# Mutating a minibinder against a Pseudoalteromonas spore coat protein U domain

The target is a spore coat protein U domain-containing protein from Pseudoalteromonas.

Target sequence: MIKIKNSLLKALSFSGLALLATPSFAAVDVFAANSACNTLVGTTETAGSGGISNGSGGLRATSDLTIISCVLPTNTPTPGVEAFILDKEVGLSFGSTNSQIPSFNGTTACSLTAYDLFGNVRFSDTDFSDQTGKRTLYVRSTRSNTNGYYGFACRLSRGDELYMYQLYPKGLEPGTF

Starting binder sequence: SFKFKGFGFDENLTNKQMIQVLQIYLALLDRAEKNPDVSEEEKEEIRELKKDLKEMMEELQKQ

Here is the predicted structure of the unmutated complex.
Amino acid sequence: MIKIKNSLLKALSFSGLALLATPSFAAVDVFAANSACNTLVGTTETAGSGGISNGSGGLRATSDLTIISCVLPTNTPTPGVEAFILDKEVGLSFGSTNSQIPSFNGTTACSLTAYDLFGNVRFSDTDFSDQTGKRTLYVRSTRSNTNGYYGFACRLSRGDELYMYQLYPKGLEPGTF
Amino acid sequence: SFKFKGFGFDENLTNKQMIQVLQIYLALLDRAEKNPDVSEEEKEEIRELKKDLKEMMEELQKQ
Repeated sequence: MIKIKNSLLKALSFSGLALLATPSFAAVDVFAANSACNTLVGTTETAGSGGISNGSGGLRATSDLTIISCVLPTNTPTPGVEAFILDKEVGLSFGSTNSQIPSFNGTTACSLTAYDLFGNVRFSDTDFSDQTGKRTLYVRSTRSNTNGYYGFACRLSRGDELYMYQLYPKGLEPGTF
Repeated sequence: SFKFKGFGFDENLTNKQMIQVLQIYLALLDRAEKNPDVSEEEKEEIRELKKDLKEMMEELQKQ
């Protein structure tokens, strides 16, 4: 009676091997903005603690007009991007400034741009934040981009943050994770 | 147009990076053009700026 452990251990080992054969659902497509993005226009800093999650992997815009460009390593024909942002204000106004850069009032915008393999733009899809606070911004490729690649970029206003972004599988609704 | 000569592009940006910036600006301008609170005079300025940015983007793609 005490020596039945070997049969249970063999069964557990066999069950473990079956579990290893299943597809992984690890979130390998989640990217932290502070490591995956470069600042193209303006300035940024690491998004500090002060929210629910201390030491987030995000970027905070420290200039009124900030543009970051982020890696998006995918070859799927119709990818979607789910971006996790803090947006301090919303609204869009066009105004002149003493600089030659248009003034845009507080709107967070993210673009998913499809390129051919020579870097020519095939199409671009942009989505905008319409509410203040911590929220999700979804940008989906509306057309197929075969034999090409993608760029993901965001415009942030001072104090806005991009925490993380992820690819979501083709054909799934945003936010099903 | 001369409005974008000091656009903040430095000589370290690649053509691909500049195209990403221009795509975002074009999207923001398109949204502003559709805003009913923007005057018709401002909308015409937006249309001219969009034209200039599209031409710049086309030139960047040829290089």

All structures and binding effects described here are computed rather than measured.

## The binder's first helix

Round 1 changes glutamine 20 to glutamate and leucine 29 to phenylalanine, both in the binder's first helix. Gln20 hydrogen-bonds to target Ser69 and touches Ala153, while Leu29 rests on target Phe94 and Phe104. The predicted interaction benefits, and this variant becomes the parent sequence, on which further mutations are made. Glu20 keeps the hydrogen bond, and Phe29 stays on Phe104 but leaves Phe94, as does the binder's second helix. The first helix gains contacts with target Val121, Phe128 and Thr107, so it may sit better, though neither mutation can be credited alone.

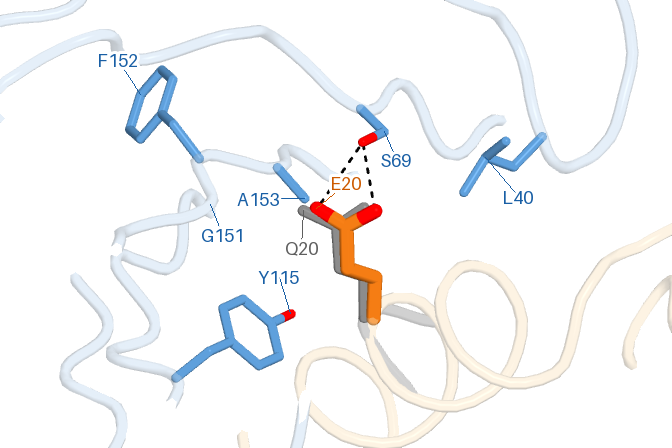
Glutamine 20 (gray) to glutamate (orange), with target residues including Leu40, Ser69 and Ala153 in blue. Throughout, dashed lines are the polar contacts of just the one model drawn; the text follows the consensus of the predictions, so the two can differ.

Round 2 changes glutamine 17 to asparagine and leucine 28 to valine. Gln17 leans on target Leu40, and Leu28 nestles among target Phe104, Thr107, Ala109, Phe128 and Arg155. If these mutations were made, binding would be expected to be severely compromised. Asn17 still reaches Leu40, but Val28 retains only Phe104, suggesting that valine is too short to fill this pocket.

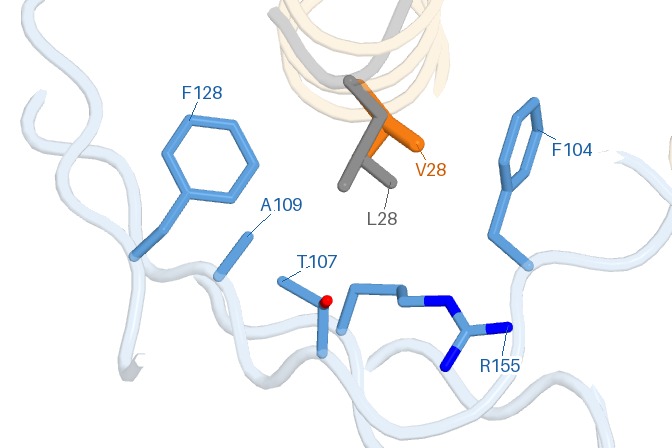
Leucine 28 to valine, with target Phe104, Thr107, Ala109, Phe128 and Arg155.

Round 3 changes lysine 5 to proline and glutamine 17 to tyrosine. Lys5, in a loop, grazes target Gln100, and Gln17 lies against target Leu40. The variant behaves in the prediction as a much poorer binder. It cannot be placed reliably on the target, so contacts offer no explanation. Either a constrained loop or a bulky ring could be responsible.

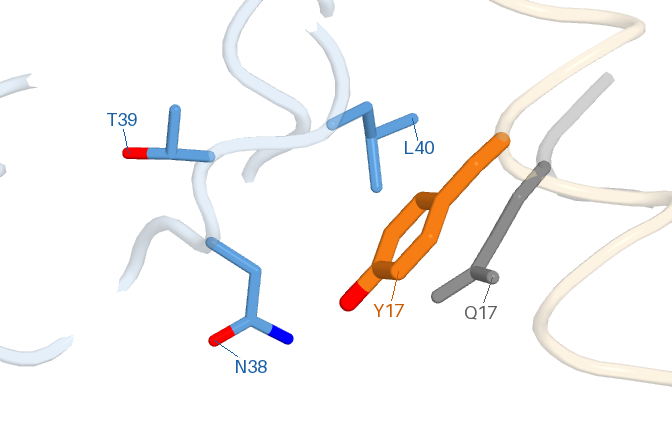
Glutamine 17 to tyrosine, overlaid on the parent's pose beside target Asn38, Thr39 and Leu40.

Round 4 changes glutamine 17 to aspartate, beside target Leu40, and leucine 28 to isoleucine, in the pocket lined by target Phe104 and Phe128. Once these are introduced, the modelled interaction weakens. Asp17 keeps Leu40, and Ile28 holds most of the pocket but loses target Ala109. Branching close to the backbone may suit the site less well, although the new charge at position 17 could also contribute.

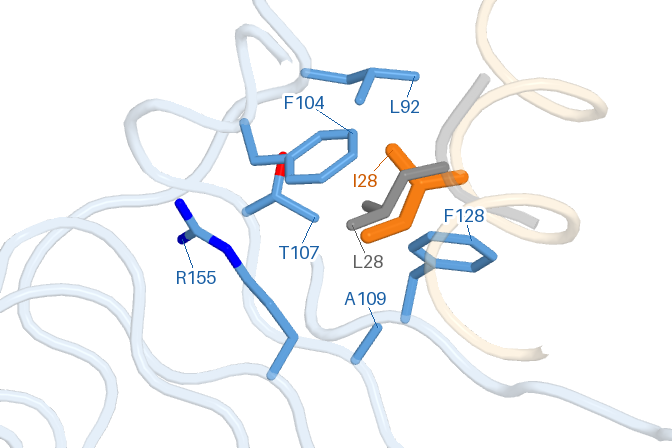
Leucine 28 to isoleucine, with target Phe104, Ala109, Phe128 and Arg155.

## The binder's second strand and the helix face

Round 5 changes phenylalanine 7 to leucine and leucine 13 to isoleucine. Phe7, on the second strand, lies against target Gln100 and Ile101, and Leu13, in a loop, touches target Leu40. The predicted interaction suffers badly. The binder shifts, and although Ile13 keeps Leu40, Leu7 merely brushes target Val41. The aromatic ring may help anchor the binder to the target loop around Ile101.

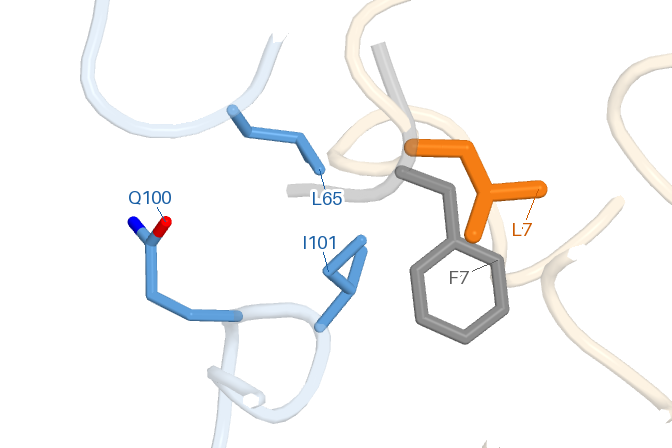
Phenylalanine 7 to leucine, with target Leu65, Gln100 and Ile101.

Round 6 pairs phenylalanine 7 to leucine with leucine 28 to lysine, altering the residues that meet the target's Ile101 loop and Phe104 pocket. With both in place, binding is expected to be greatly compromised. No dependable arrangement of the complex emerges. Burying a positive charge near target Arg155 should be costly, but Leu7 has already appeared in a poor variant, so the lysine cannot be singled out.

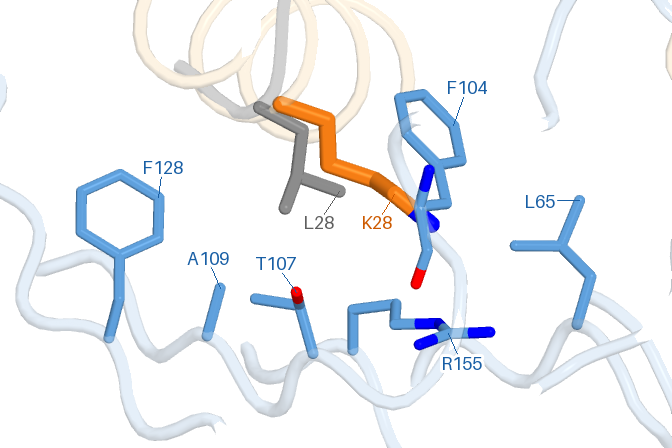
Leucine 28 to lysine, overlaid on the parent's pose beside target Phe104, Phe128 and Arg155.

Round 7 changes phenylalanine 7 to glutamate and tyrosine 25 to glutamate. Phe7 meets the target's Ile101 loop, while Tyr25, on the first helix, covers target Leu65, Ile67 and Phe104. The variant is modelled as a far weaker binder. Glu7 finds no lasting partner, and Glu25 forms a salt bridge with target Arg155. That ion pair apparently cannot repay the removal of both rings from largely hydrophobic surfaces.

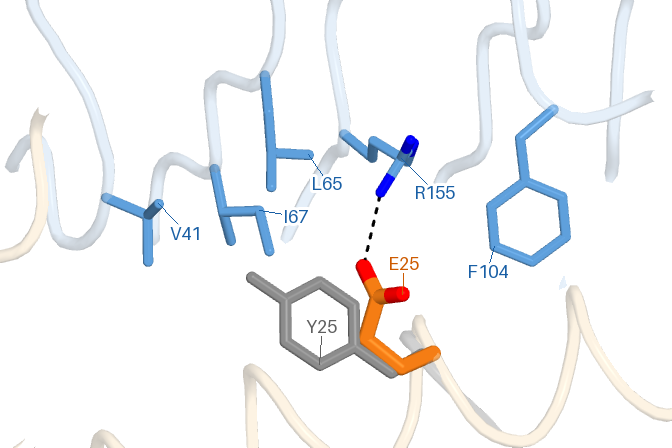
Tyrosine 25 to glutamate, with target Leu65, Ile67, Phe104 and Arg155.

Round 8 changes tyrosine 25 to lysine and phenylalanine 29 to tyrosine. Both original rings touch target Phe104, and Tyr25 also covers Leu65 and Ile67. Once the pair is introduced, the computed interaction weakens. Lys25 only skims Leu65 and Ile67. Tyr29 keeps Phe104 and reaches target Ile101, which binder Phe7 gives up. As with glutamate, a charged residue at position 25 seems a poor cover for this hydrophobic patch.

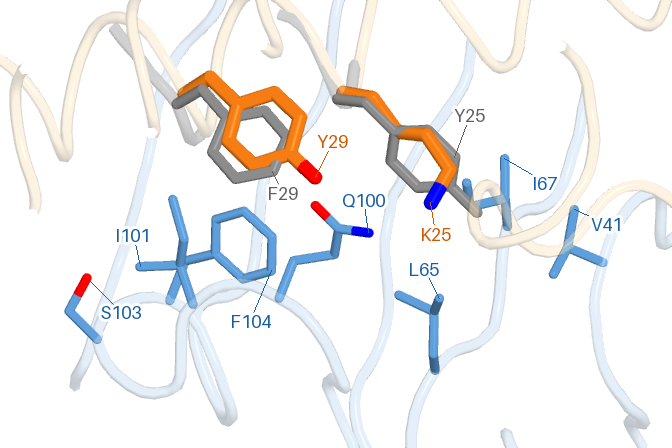
Tyrosine 25 to lysine and phenylalanine 29 to tyrosine, with target Leu65, Ile67, Ile101 and Phe104.

Round 9 changes phenylalanine 7 to glutamine, at the target's Ile101 loop, and valine 21 to isoleucine. Val21, on the first helix, fits against target Leu40, Val41 and Ile67. The predicted interaction suffers heavily. Gln7 still touches Ile101 and Ile21 keeps valine's partners, but binder Ile24 loses target Ile67 and binder Ala27 loses target Phe128. Extra bulk may nudge the helix, or the missing ring may account for the loss.

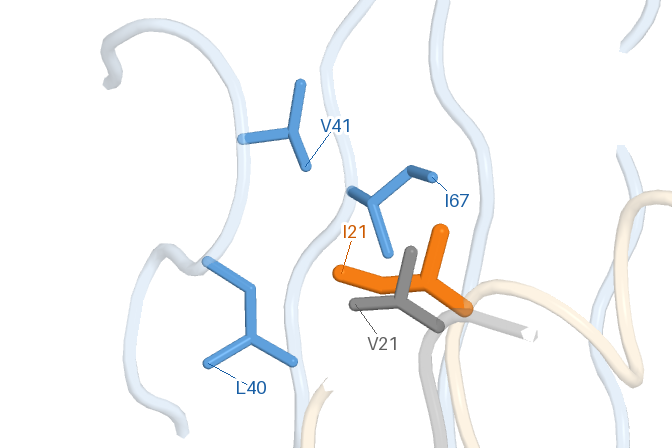
Valine 21 to isoleucine, with target Leu40, Val41 and Ile67.

Round 10 changes phenylalanine 7 to asparagine, at the same loop, and arginine 31 to leucine. Arg31, late in the first helix, hydrogen-bonds to target Thr107, lies on Phe128 and forms a salt bridge with Asp130. If both were made, binding would be expected to fall sharply. The variant has no trustworthy placement. Leucine cannot supply arginine's polar bonds, which plausibly compounds the loss of Phe7.

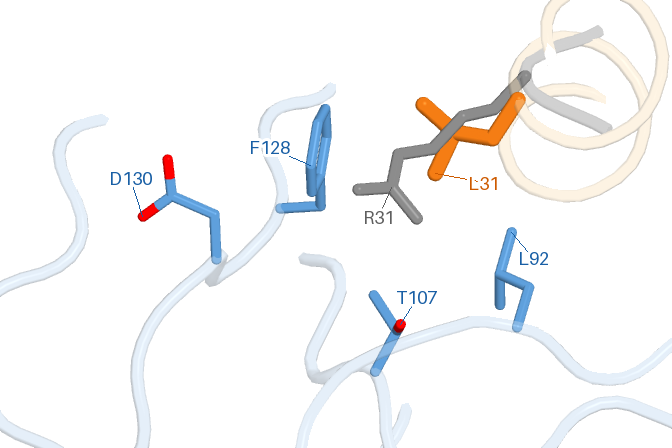
Arginine 31 to leucine, with target Leu92, Thr107, Phe128 and Asp130.

## Around target Asn98 to Phe104

Round 11 changes glycine 8 to glutamate and phenylalanine 29 to leucine, its starting identity. Gly8, on the second strand, grazes target Val41, and Phe29 rests on target Phe104. The variant behaves as an improved binder in the prediction and becomes the parent sequence. Glu8 still only grazes Val41, while Leu29 touches both Ile101 and Phe104 of the target. Binder Phe7 now settles against target Asn98 and Phe104. The smaller leucine may make room for that ring, or replacing glycine may steady the strand.

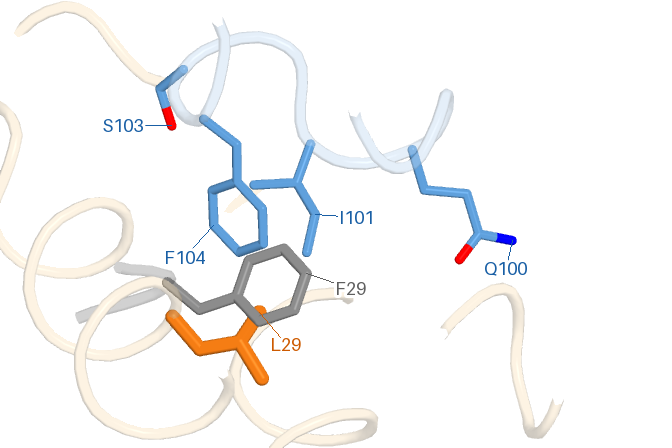
Phenylalanine 29 to leucine, with target Gln100, Ile101, Ser103 and Phe104.

Round 12 changes phenylalanine 7 to glutamine and leucine 49 to tryptophan. Phe7 contacts target Asn98 and Phe104, and Leu49, on the second helix, touches target Ile101. The modelled interaction suffers. Gln7 hydrogen-bonds to the target backbone at Asn98 and Gln100 and touches Ser99 and Ile101, while Trp49 stays on Ile101. The new bonds come at the cost of shedding water and may not make up for the lost aromatic packing.

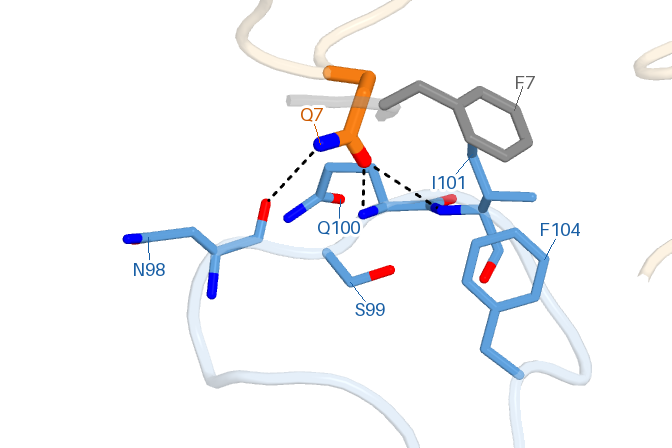
Phenylalanine 7 to glutamine, with target Asn98, Ser99, Gln100, Ile101 and Phe104.

Round 13 changes lysine 5 to alanine and alanine 27 to arginine. Lys5 now makes a backbone hydrogen bond with target Asn98, and Ala27, on the first helix, faces target Thr126. Once these are introduced, the predicted interaction weakens greatly. Arg27 still touches Thr126, but Ala5 disengages, binder Phe7 loses Asn98, and binder Ile24 loses target Cys154. A loosened loop and crowding by arginine are both plausible causes.

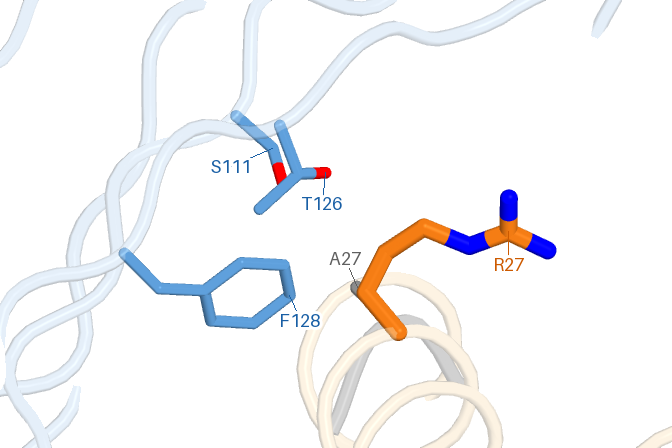
Alanine 27 to arginine, with target Ser111, Thr126 and Phe128.

## The target's strands beneath the first helix

Round 14 changes glutamate 20 to histidine and aspartate 52 to glutamate. Glu20 touches target Leu40 and hydrogen-bonds to Ser69, whereas Asp52, on the second helix, has no stable target partner. If these were made, binding would be expected to be severely compromised. Yet His20 keeps the Ser69 bond, adds one to target Tyr115, and lies against Tyr115, Gly151 and Ala153, while Glu52 remains unengaged. The contacts do not explain this result.

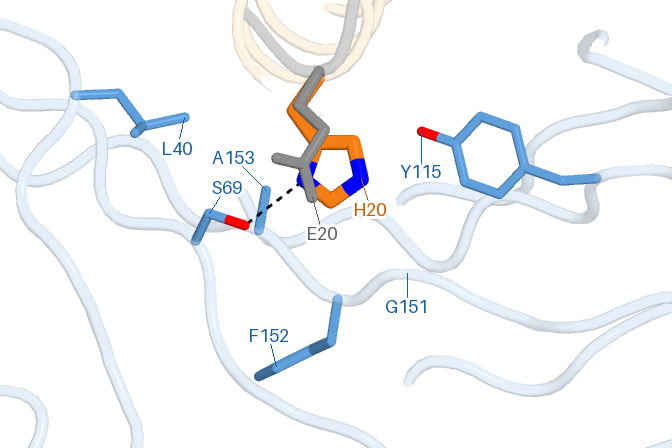
Glutamate 20 to histidine, with target Ser69, Tyr115, Gly151 and Ala153.

Round 15 changes leucine 28 to phenylalanine and leucine 49 to methionine. Leu28 sits among target Phe104, Thr107, Phe128 and Arg155, and Leu49 touches target Ile101. The variant is predicted to bind about as well as the parent sequence, which is retained. Phe28 adds target Ala109 and Ser103, the latter with a backbone hydrogen bond, and Met49 moves to target Gln100. However, binder Phe7 loses Asn98 and Phe104, and binder Tyr25 loses target Leu65, so gains and losses may cancel.

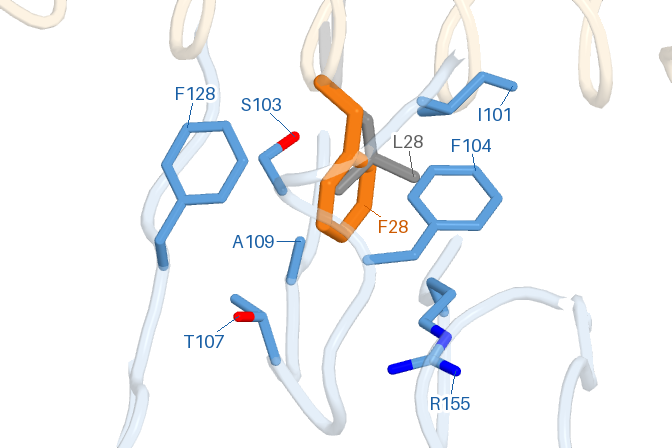
Leucine 28 to phenylalanine, with target Ser103, Phe104, Ala109 and Phe128.

Round 16 changes isoleucine 24 to valine and alanine 27 to glycine. Ile24 lies on target Ile67, Ala153, Cys154 and Arg155, and Ala27 on target Thr126. With both introduced, the predicted interaction persists at about the same strength, and the parent sequence stays. Val24 loses Cys154, and Gly27 only skims target Thr126 and Phe128. The binder shifts, giving up the same Phe7 and Tyr25 contacts as in round 15. Modest trimming seems tolerable here, perhaps because the helix can resettle.

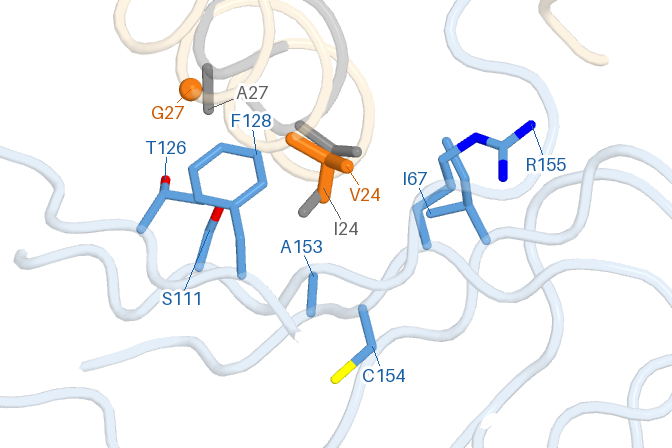
Isoleucine 24 to valine and alanine 27 to glycine, with target Ile67, Thr126, Phe128 and Cys154.

## The whole interface

The best design comes from round 11 and is predicted to bind far better than the start. With position 29 back to leucine, it carries only glutamine 20 to glutamate and glycine 8 to glutamate, neither of which is tested alone.

Final binder sequence: SFKFKGFEFDENLTNKQMIEVLQIYLALLDRAEKNPDVSEEEKEEIRELKKDLKEMMEELQKQ

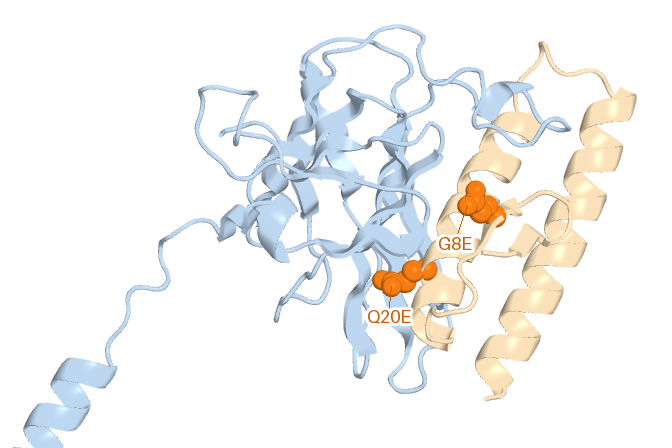
The final complex, with the target pale blue, the binder pale orange, and the mutated Glu8 and Glu20 side chains as orange spheres.

The predictions favor a binder that lays a hydrophobic helix face across the target's strands, although paired mutations make each preference an inference. Binder Val21, Ile24 and Tyr25 cover the surface around target Leu40, Leu65, Ile67 and Ala153. Position 28 suits leucine or phenylalanine, large enough to fill the pocket by target Phe104 and Phe128. Binder Phe7 and Leu29 hold the target's Asn98 to Phe104 segment, and every variant lacking Phe7 fares worse.

Around this core, the predictions favor glutamate at position 20 against target Ser69, arginine at 31 against target Asp130, and a small residue at 27, with glutamate at 8 on the fringe. They disfavor charges at positions 7, 25 and 28, valine or isoleucine at 28, and trading aromatic packing for polar bonds. No variant replacing binder Gln17 holds up either, so it is best left against target Leu40.